# Designing a minibinder against a DUF1508 protein

The target is a DUF1508 domain-containing protein from Halobacteria.

Target sequence: MSDADSDARFELYEDADGQWRWRLVHRNGNILADSGQGYASKQKAEQGAQSVKRNAPDAPLTTDGTQ

Starting binder sequence: SAKEARFREVVNIAFAILSVQKGEKAVLSLKELRKLNTAFRKGVRETPELRKIAERIIKKNAGKEPGAIAVKVAAAVSKKSSKLPAIVRRFLRQ

In silico complex, binder last:
């Protein structure tokens, strides 16, 4: 997501077990992505979110098949 | 183990990357998205071909940040999407 778009934001939050998670929330309220796991610290959850943020825009999308 | 923990982290981030790439087209509840993530992670872990691919990539790229490794895993696993659980395949193909 480009800075000029600003259609979504990463959120850090603490789950019921006290572990940190992240999710990506579209401004319309829809959840676009979630960490899928808890992290032992807020710092670890943030690192996970930042890793996705850095790598997702340029990641190639491929499907099973010819290409 | 430390190896298993790294595998889980990389594969979770791999699904997150794929999910982010779907953008607003993938209108899902948080519950459904978590179900897909769990199915993806289990599918990669428990399908021998996918597990071997992911493990090889993780080992070859030891020392890189998890997201950089996960990009490669996501790409490789997506090329083998017919081996993934049907619910995950449908999500990825939309």
């Amino acid at each position: 997501m480009s800075d000029a778009d600003s259609d979504a934001r990463f959120e850090l939050y603490e789950d019921a077990d006290g572990q940190w998670r992240w999710r990506l929330v579209h401004r319309n309220g829809n959840i676009l992505a979630d960490s899928g796991q808890g992290y032992a610290s807020k710092q670890k959850a943030e690192q996970g979110a930042q890793s996705v943020k850095r790598n997702a825009p340029d990641a190639p999308l491929t499907t099973d098949g010819t290409q | 183990s430390a190896k298993e923990a790294r595998f889980r982290e990389v594969v979770n981030i791999a699904f997150a990357i794929l999910s982010v790439q779907k953008g607003e087209k993938a209108v899902l509840s948080l519950k459904e998205l978590r179900k897909l993530n769990t199915a993806f992670r289990k599918g990669v872990r428990e399908t021998p071909e996918l597990r071997k691919i992911a493990e090889r990539i993780i080992k070859k790229n030891a020392g890189k940040e998890p997201g950089a490794i996960a990009v490669k895993v996501a790409a490789a696993v997506s090329k083998k999407s017919s081996k993934l659980p049907a619910i995950v395949r449908r999500f990825l193909r939309q």

All structures and outcomes here are computed rather than measured, with each effect judged by comparing predicted interfaces.

## Round 1

What does Glu24→Ala + Lys79→Gly, in a loop and helix 4 of the binder, do to the starting design? The variant scores below it, so the start remains the incumbent, the best design so far. Neither can be placed reliably on the target, which leaves no contacts to explain the difference.

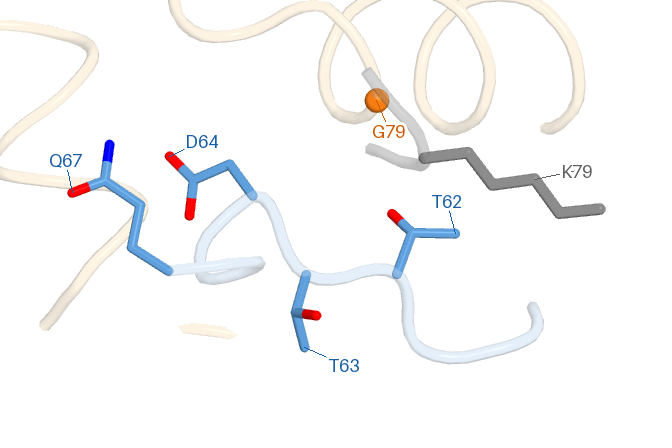
Lys79→Gly near target Thr62, Thr63, Asp64 and Gln67, with the old side chain gray, the new one orange and target residues blue. In every panel, a dashed line is a polar contact in that particular model; the description keeps to bonds found in a majority of the models.

## Round 2

How does the binder's loop replacement Glu65→Tyr fare? It comes out behind in the prediction and is dropped. An acid gives way to an aromatic ring, but the binding arrangement is still too uncertain to say what either touches.

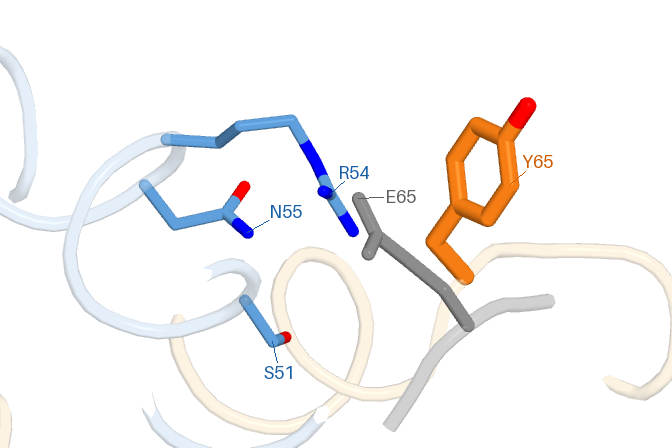
Glu65→Tyr with target Ser51, Arg54 and Asn55.

## Round 3

What about Ile13→Gln + Gln21→His, both in binder helix 1? The modelled interaction gets far stronger, and this becomes the incumbent. The binder now has a definite placement. Gln13 hydrogen-bonds to the backbone of target Gly48 and rests against Val52, while binder His21 bonds to the backbone of target Ala56 and lies against Ala59 and Leu61. Each pairs a polar bond with nonpolar contact, a plausible way to anchor the helix, though their shares of the gain cannot be separated.

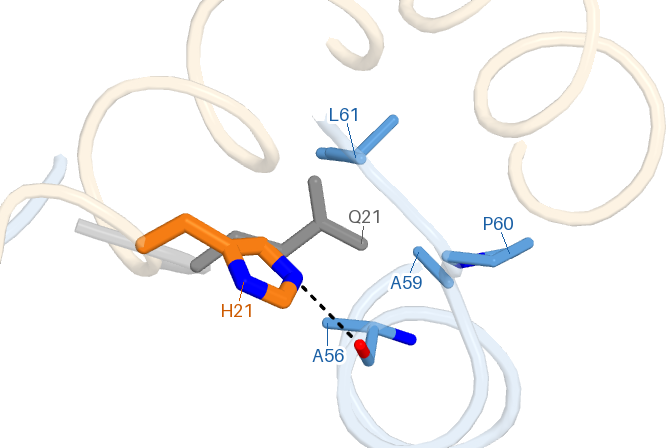
Gln21→His with target Ala56, Ala59, Pro60 and Leu61.

## Round 4

Does Asn37→His, in binder helix 2, make a difference? It is predicted to improve binding and is carried forward. The asparagine only grazes target Ser35 and Gly36, whereas histidine sits against Gly36 and hydrogen-bonds to both the backbone and side chain of Asp34. The polar ring's longer reach apparently outweighs the loss of a salt bridge between binder Arg34 and that same aspartate.

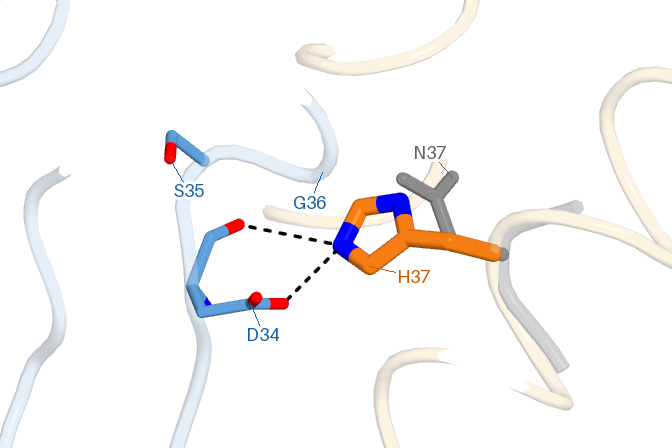
Asn37→His with target Asp34, Ser35 and Gly36.

## Round 5

Where does Ser19→Thr + Leu92→His, in binder helices 1 and 5, land? It scores far below the incumbent. Threonine keeps serine's contact with target Ala33 but loses the hydrogen bond to the backbone of Leu32, perhaps because its extra methyl turns the hydroxyl away. Binder residue 92 lets go of target Thr63, and binder His37 loses its bond to the side chain of target Asp34. Either replacement could be responsible.

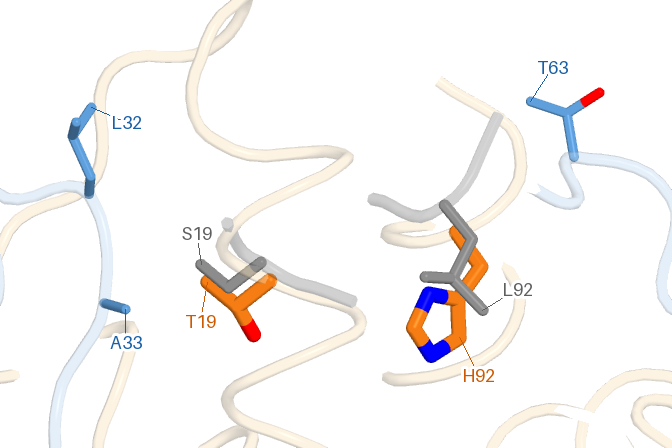
Ser19→Thr + Leu92→His with target Leu32, Ala33 and Thr63.

## Round 6

What follows from Gly23→Met + Ala75→Phe, in a binder loop and helix 4? The modelled interaction gets much weaker, and both are discarded. Methionine settles against target Leu32 and phenylalanine against Pro60, where the small originals hardly reach. However, binder Gln13, Glu24 and Leu30 lose contacts with target Ser51, His26 and Ile31, respectively. The added bulk may shift the binder out of its seat.

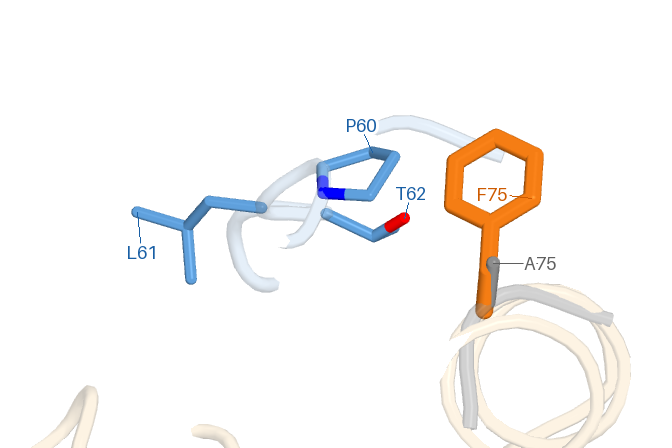
Ala75→Phe with target Pro60, Leu61 and Thr62.

## Round 7

And Ser81→Lys, in a binder loop? It scores about level with the incumbent, which stays. Serine merely brushes target Asp64, while lysine lies against it and hydrogen-bonds to the backbone of Thr63. Meanwhile binder Leu18 parts from target Leu61, so gain and loss may cancel.

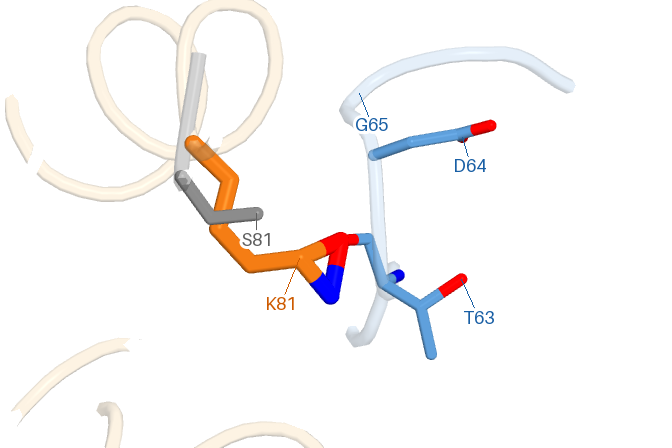
Ser81→Lys with target Thr63, Asp64 and Gly65.

## Round 8

Will Arg41→Asn + Ala75→Ile, in binder helices 2 and 4, help or hurt? The pair is expected to hurt badly. Asparagine loses arginine's faint contact with target Gly36, and isoleucine presses against Pro60 and Leu61. Binder Asn12 rearranges its contacts and Arg34 regains its salt bridge, but Gln13 loses its bond to target Gly48. Both larger residues at binder position 75 accompany large losses, suggesting limited room, although neither is tested alone.

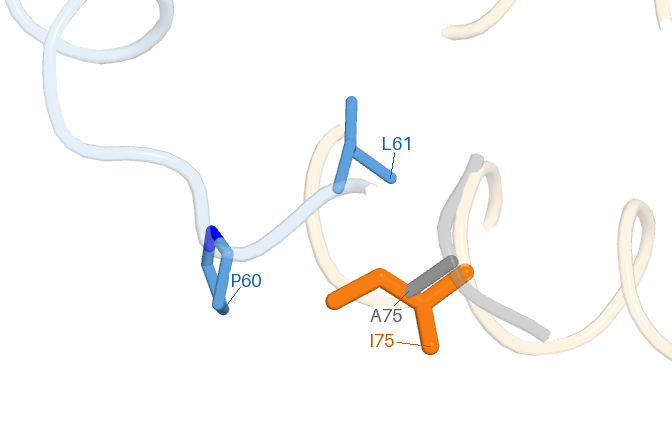
Ala75→Ile with target Pro60 and Leu61.

## Round 9

How does the binder take Gln13→Tyr + Arg41→Tyr + Glu65→Leu, across helix 1, helix 2 and a loop? It comes out far behind in the prediction, with no dependable placement. In the incumbent, Gln13 hydrogen-bonds to target Gly48 and Ser51. Binder Glu65 bonds to target Ser51 and Asn55 and forms a salt bridge with Arg54. Leucine's side chain can make none of those bonds, and Tyr13 may crowd the target helix, but no single culprit is established.

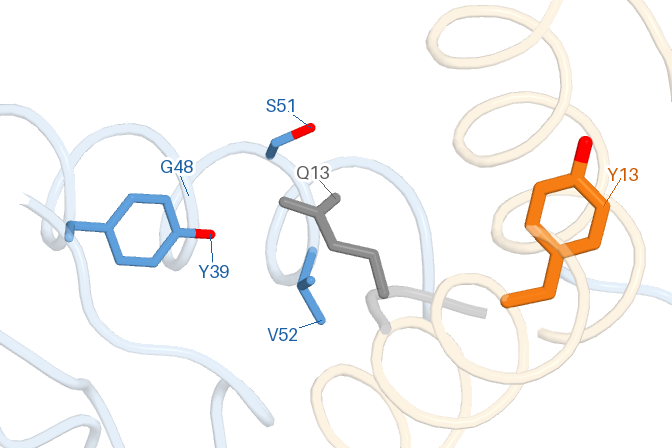
Gln13→Tyr, laid onto the earlier design's pose, with target Tyr39, Gly48, Ser51 and Val52.

## Round 10

What happens when His21→Phe exchanges one ring for another in binder helix 1? It is predicted to impair binding, so histidine stays. Phenylalanine still lies against target Ala59 and Leu61, but has no ring nitrogen to bond with the backbone of Ala56. Binder Gln13 and Leu18 also lose contacts. This single replacement suggests that histidine's hydrogen bond adds something packing alone cannot.

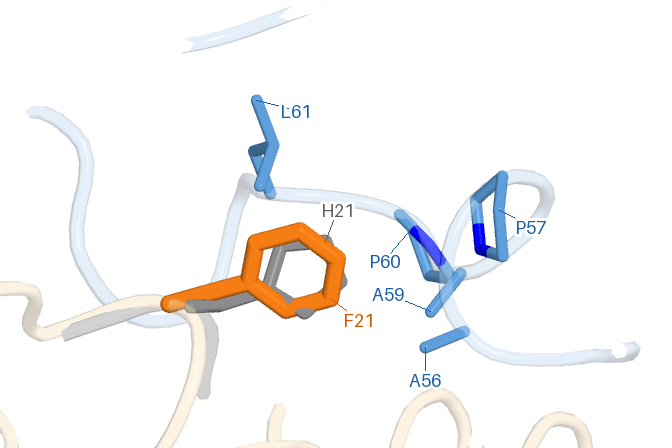
His21→Phe with target Ala56, Ala59 and Leu61.

## Round 11

Which way does Glu24→Gln + His37→Phe, in a binder loop and helix 2, move the prediction? The variant scores far below the incumbent. Glutamine bonds to target His26 but gives up the links to Asn28 and Asn30. Phenylalanine covers target Asp34, Ser35 and Gly36 without histidine's hydrogen bonds. A nonpolar ring over an aspartate is probably costly, in keeping with round 4, though the loop change may contribute.

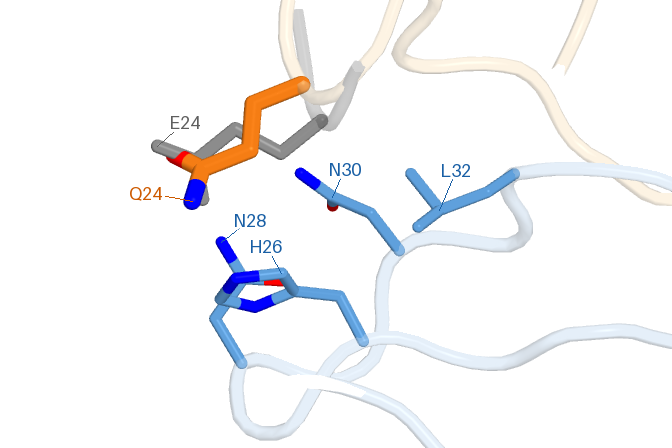
Glu24→Gln with target His26, Asn28, Asn30 and Leu32.

## Round 12

What should we expect from Leu18→Tyr + Val20→Trp + Gly67→Leu, in binder helices 1 and 4? The modelled interaction becomes far weaker, and the binder's placement turns uncertain. Beforehand, Leu18 rests on target Leu61, binder Val20 skims target Leu24, Leu32 and Ala33, and the backbone of binder Gly67 bonds to target Ser51. All three replacements add bulk close to the target, so crowding is a reasonable guess.

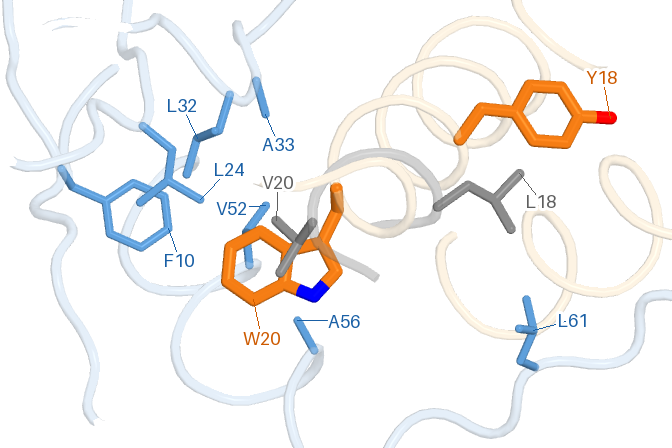
Leu18→Tyr + Val20→Trp with target residues including Leu24, Leu32, Ala33 and Leu61.

## Round 13

Is anything gained or lost with Leu33→Tyr in binder helix 2? It is expected to hurt and is set aside. Leucine touches target Ile31 and Ala33; tyrosine extends this to Leu32 and Asp34 and bonds to the latter's backbone. Yet binder Gln13, Ser19 and Arg34 lose contacts with target Ser51, Ala33 and Arg21, respectively. Accommodating the rigid ring seems to cost more elsewhere than it earns locally.

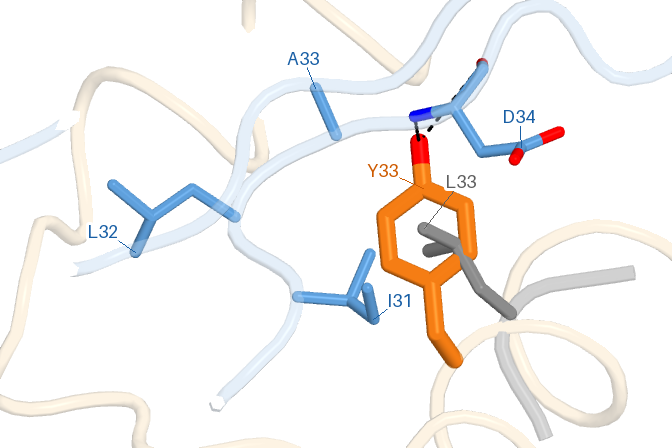
Leu33→Tyr with target Ile31, Leu32, Ala33 and Asp34.

## Round 14

How does Val20→Ile + Leu33→Arg + Pro66→Asn, in binder helices 1, 2 and 4, compare? It comes out ahead in the prediction and becomes the incumbent. Isoleucine, one carbon larger than valine, nestles against target Leu24, Ala33 and Ala56. Arginine lies along target Ile31 and Leu32 and hydrogen-bonds to their backbone, its flexibility perhaps suiting this strand better than tyrosine's ring.

Binder residue 66 still only grazes target Ser51. Binder Glu9 gains contact with target Tyr39, while binder Gln13 loses its hydrogen bonds. The isoleucine and arginine look the likeliest contributors, but neither is isolated.

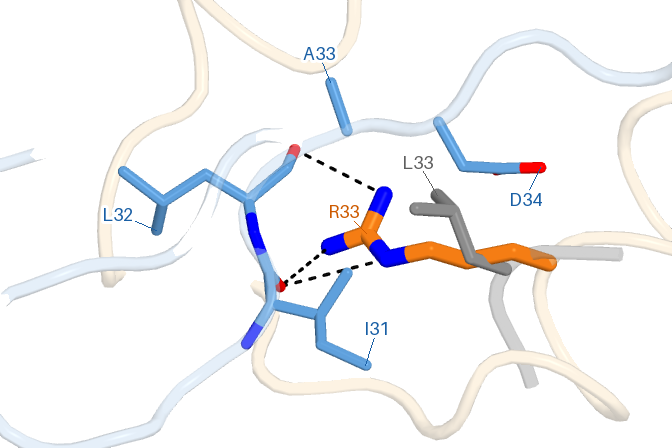
Leu33→Arg with target Ile31, Leu32, Ala33 and Asp34.

## Round 15

What comes of Glu9→Gln + Ile20→Lys + Gly67→Asp, in binder helices 1 and 4? The set is predicted to impair binding severely, leaving no reliable placement. Lysine would bring a charge to the nonpolar patch around target Leu24, and aspartate adds a side chain where the binder backbone approaches target Ser51. Either could be disruptive, as could altering binder Glu9, which touches target Gln37 and bonds to Tyr39.

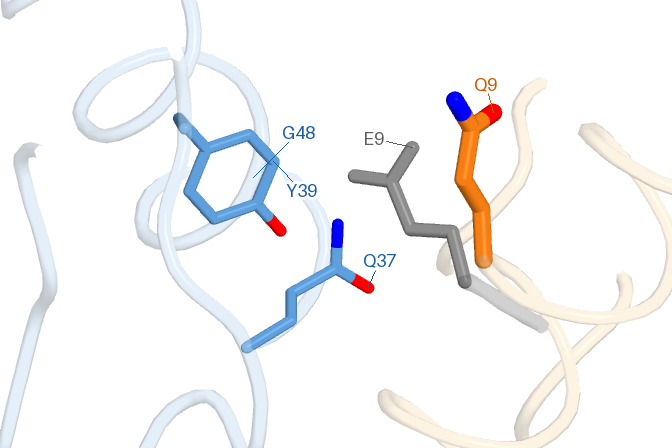
Glu9→Gln, laid onto the earlier design's pose, with target Gln37, Tyr39 and Gly48.

## Round 16

And His21→Phe + Val27→Ser + Asn66→Thr, in binder helix 1, a loop and helix 4? This scores below the incumbent. Serine trades valine's packing against target Asn30 for a hydrogen bond, and binder residue 66 remains peripheral. Phenylalanine again forfeits the bond to target Ala56, which also loses touch with binder Ile20. Round 10 makes phenylalanine the leading suspect.

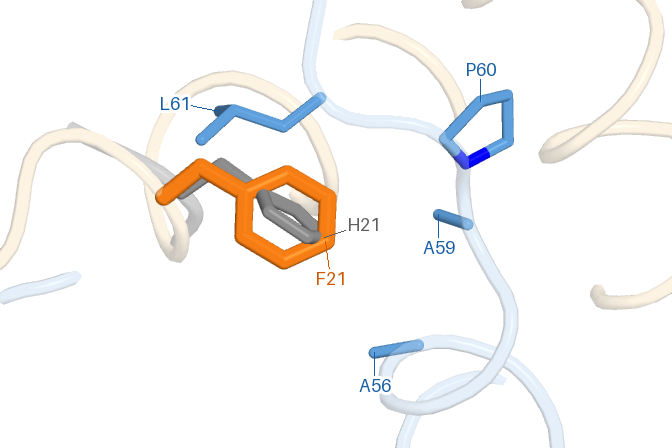
His21→Phe with target Ala56, Ala59, Pro60 and Leu61.

## Round 17

What does Ile17→Trp do in binder helix 1? The modelled interaction gets much weaker, so isoleucine is retained. Tryptophan keeps the contact with target Ala56 and spreads onto Ala59 and Pro60. Binder Ile20 and His21, however, lose their packing against target Ala56 and Ala59, respectively. The large ring appears to displace its own neighbours.

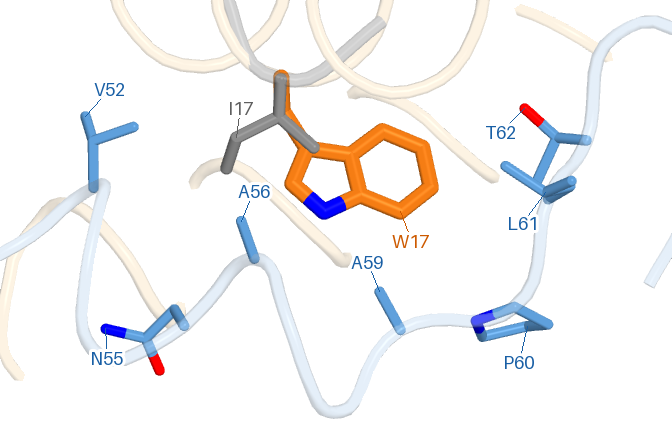
Ile17→Trp with target residues including Ala56, Ala59 and Pro60.

## Round 18

How does Val27→Asn fare in its binder loop? The prediction is essentially unchanged, and the incumbent keeps valine. Both side chains rest against target Asn30, suggesting that this position accepts polar and nonpolar residues of modest size.

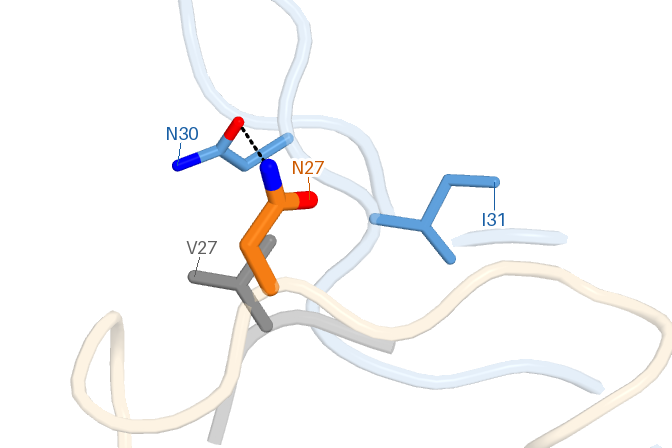
Val27→Asn with target Asn30 and Ile31.

## What this target wants from a binder

The best design is that of round 14, carrying Ile13→Gln + Val20→Ile + Gln21→His + Leu33→Arg + Asn37→His + Pro66→Asn. It scores far above the start, and its interface is predicted with confidence.

Final binder sequence: SAKEARFREVVNQAFAILSIHKGEKAVLSLKERRKLHTAFRKGVRETPELRKIAERIIKKNAGKENGAIAVKVAAAVSKKSSKLPAIVRRFLRQ

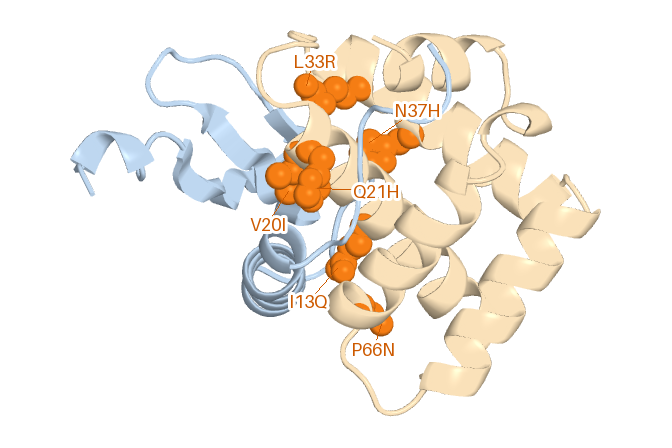
The final complex, with the target pale blue, the binder pale orange and side chains that differ from the start as orange spheres.

The predictions favor side chains that pack against the target while hydrogen-bonding to its backbone. The clearest cases, each supported by a single replacement, are binder His21 at target Ala56 and binder His37 at target Asp34. Binder Ser19 and Arg33 follow the same pattern along the target strand around Leu32, though their evidence comes from combined replacements.

In binder helix 1, the favored design has medium-sized aliphatic residues at 17, 18 and 20, with Gln13 against target Val52. It also keeps an acid at binder position 65, facing target Arg54, and glycine at binder position 67, beside target Ser51. Binder positions 27 and 81 appear more forgiving.

The predictions disfavor tryptophan at binder position 17, phenylalanine at 21 and tyrosine at 33. Less certainly, they argue against phenylalanine at 37, lysine or tryptophan at 20, and added bulk at 67 or 75. Larger side chains here often gain contacts while others lose theirs, so judge each replacement across the whole modelled interface.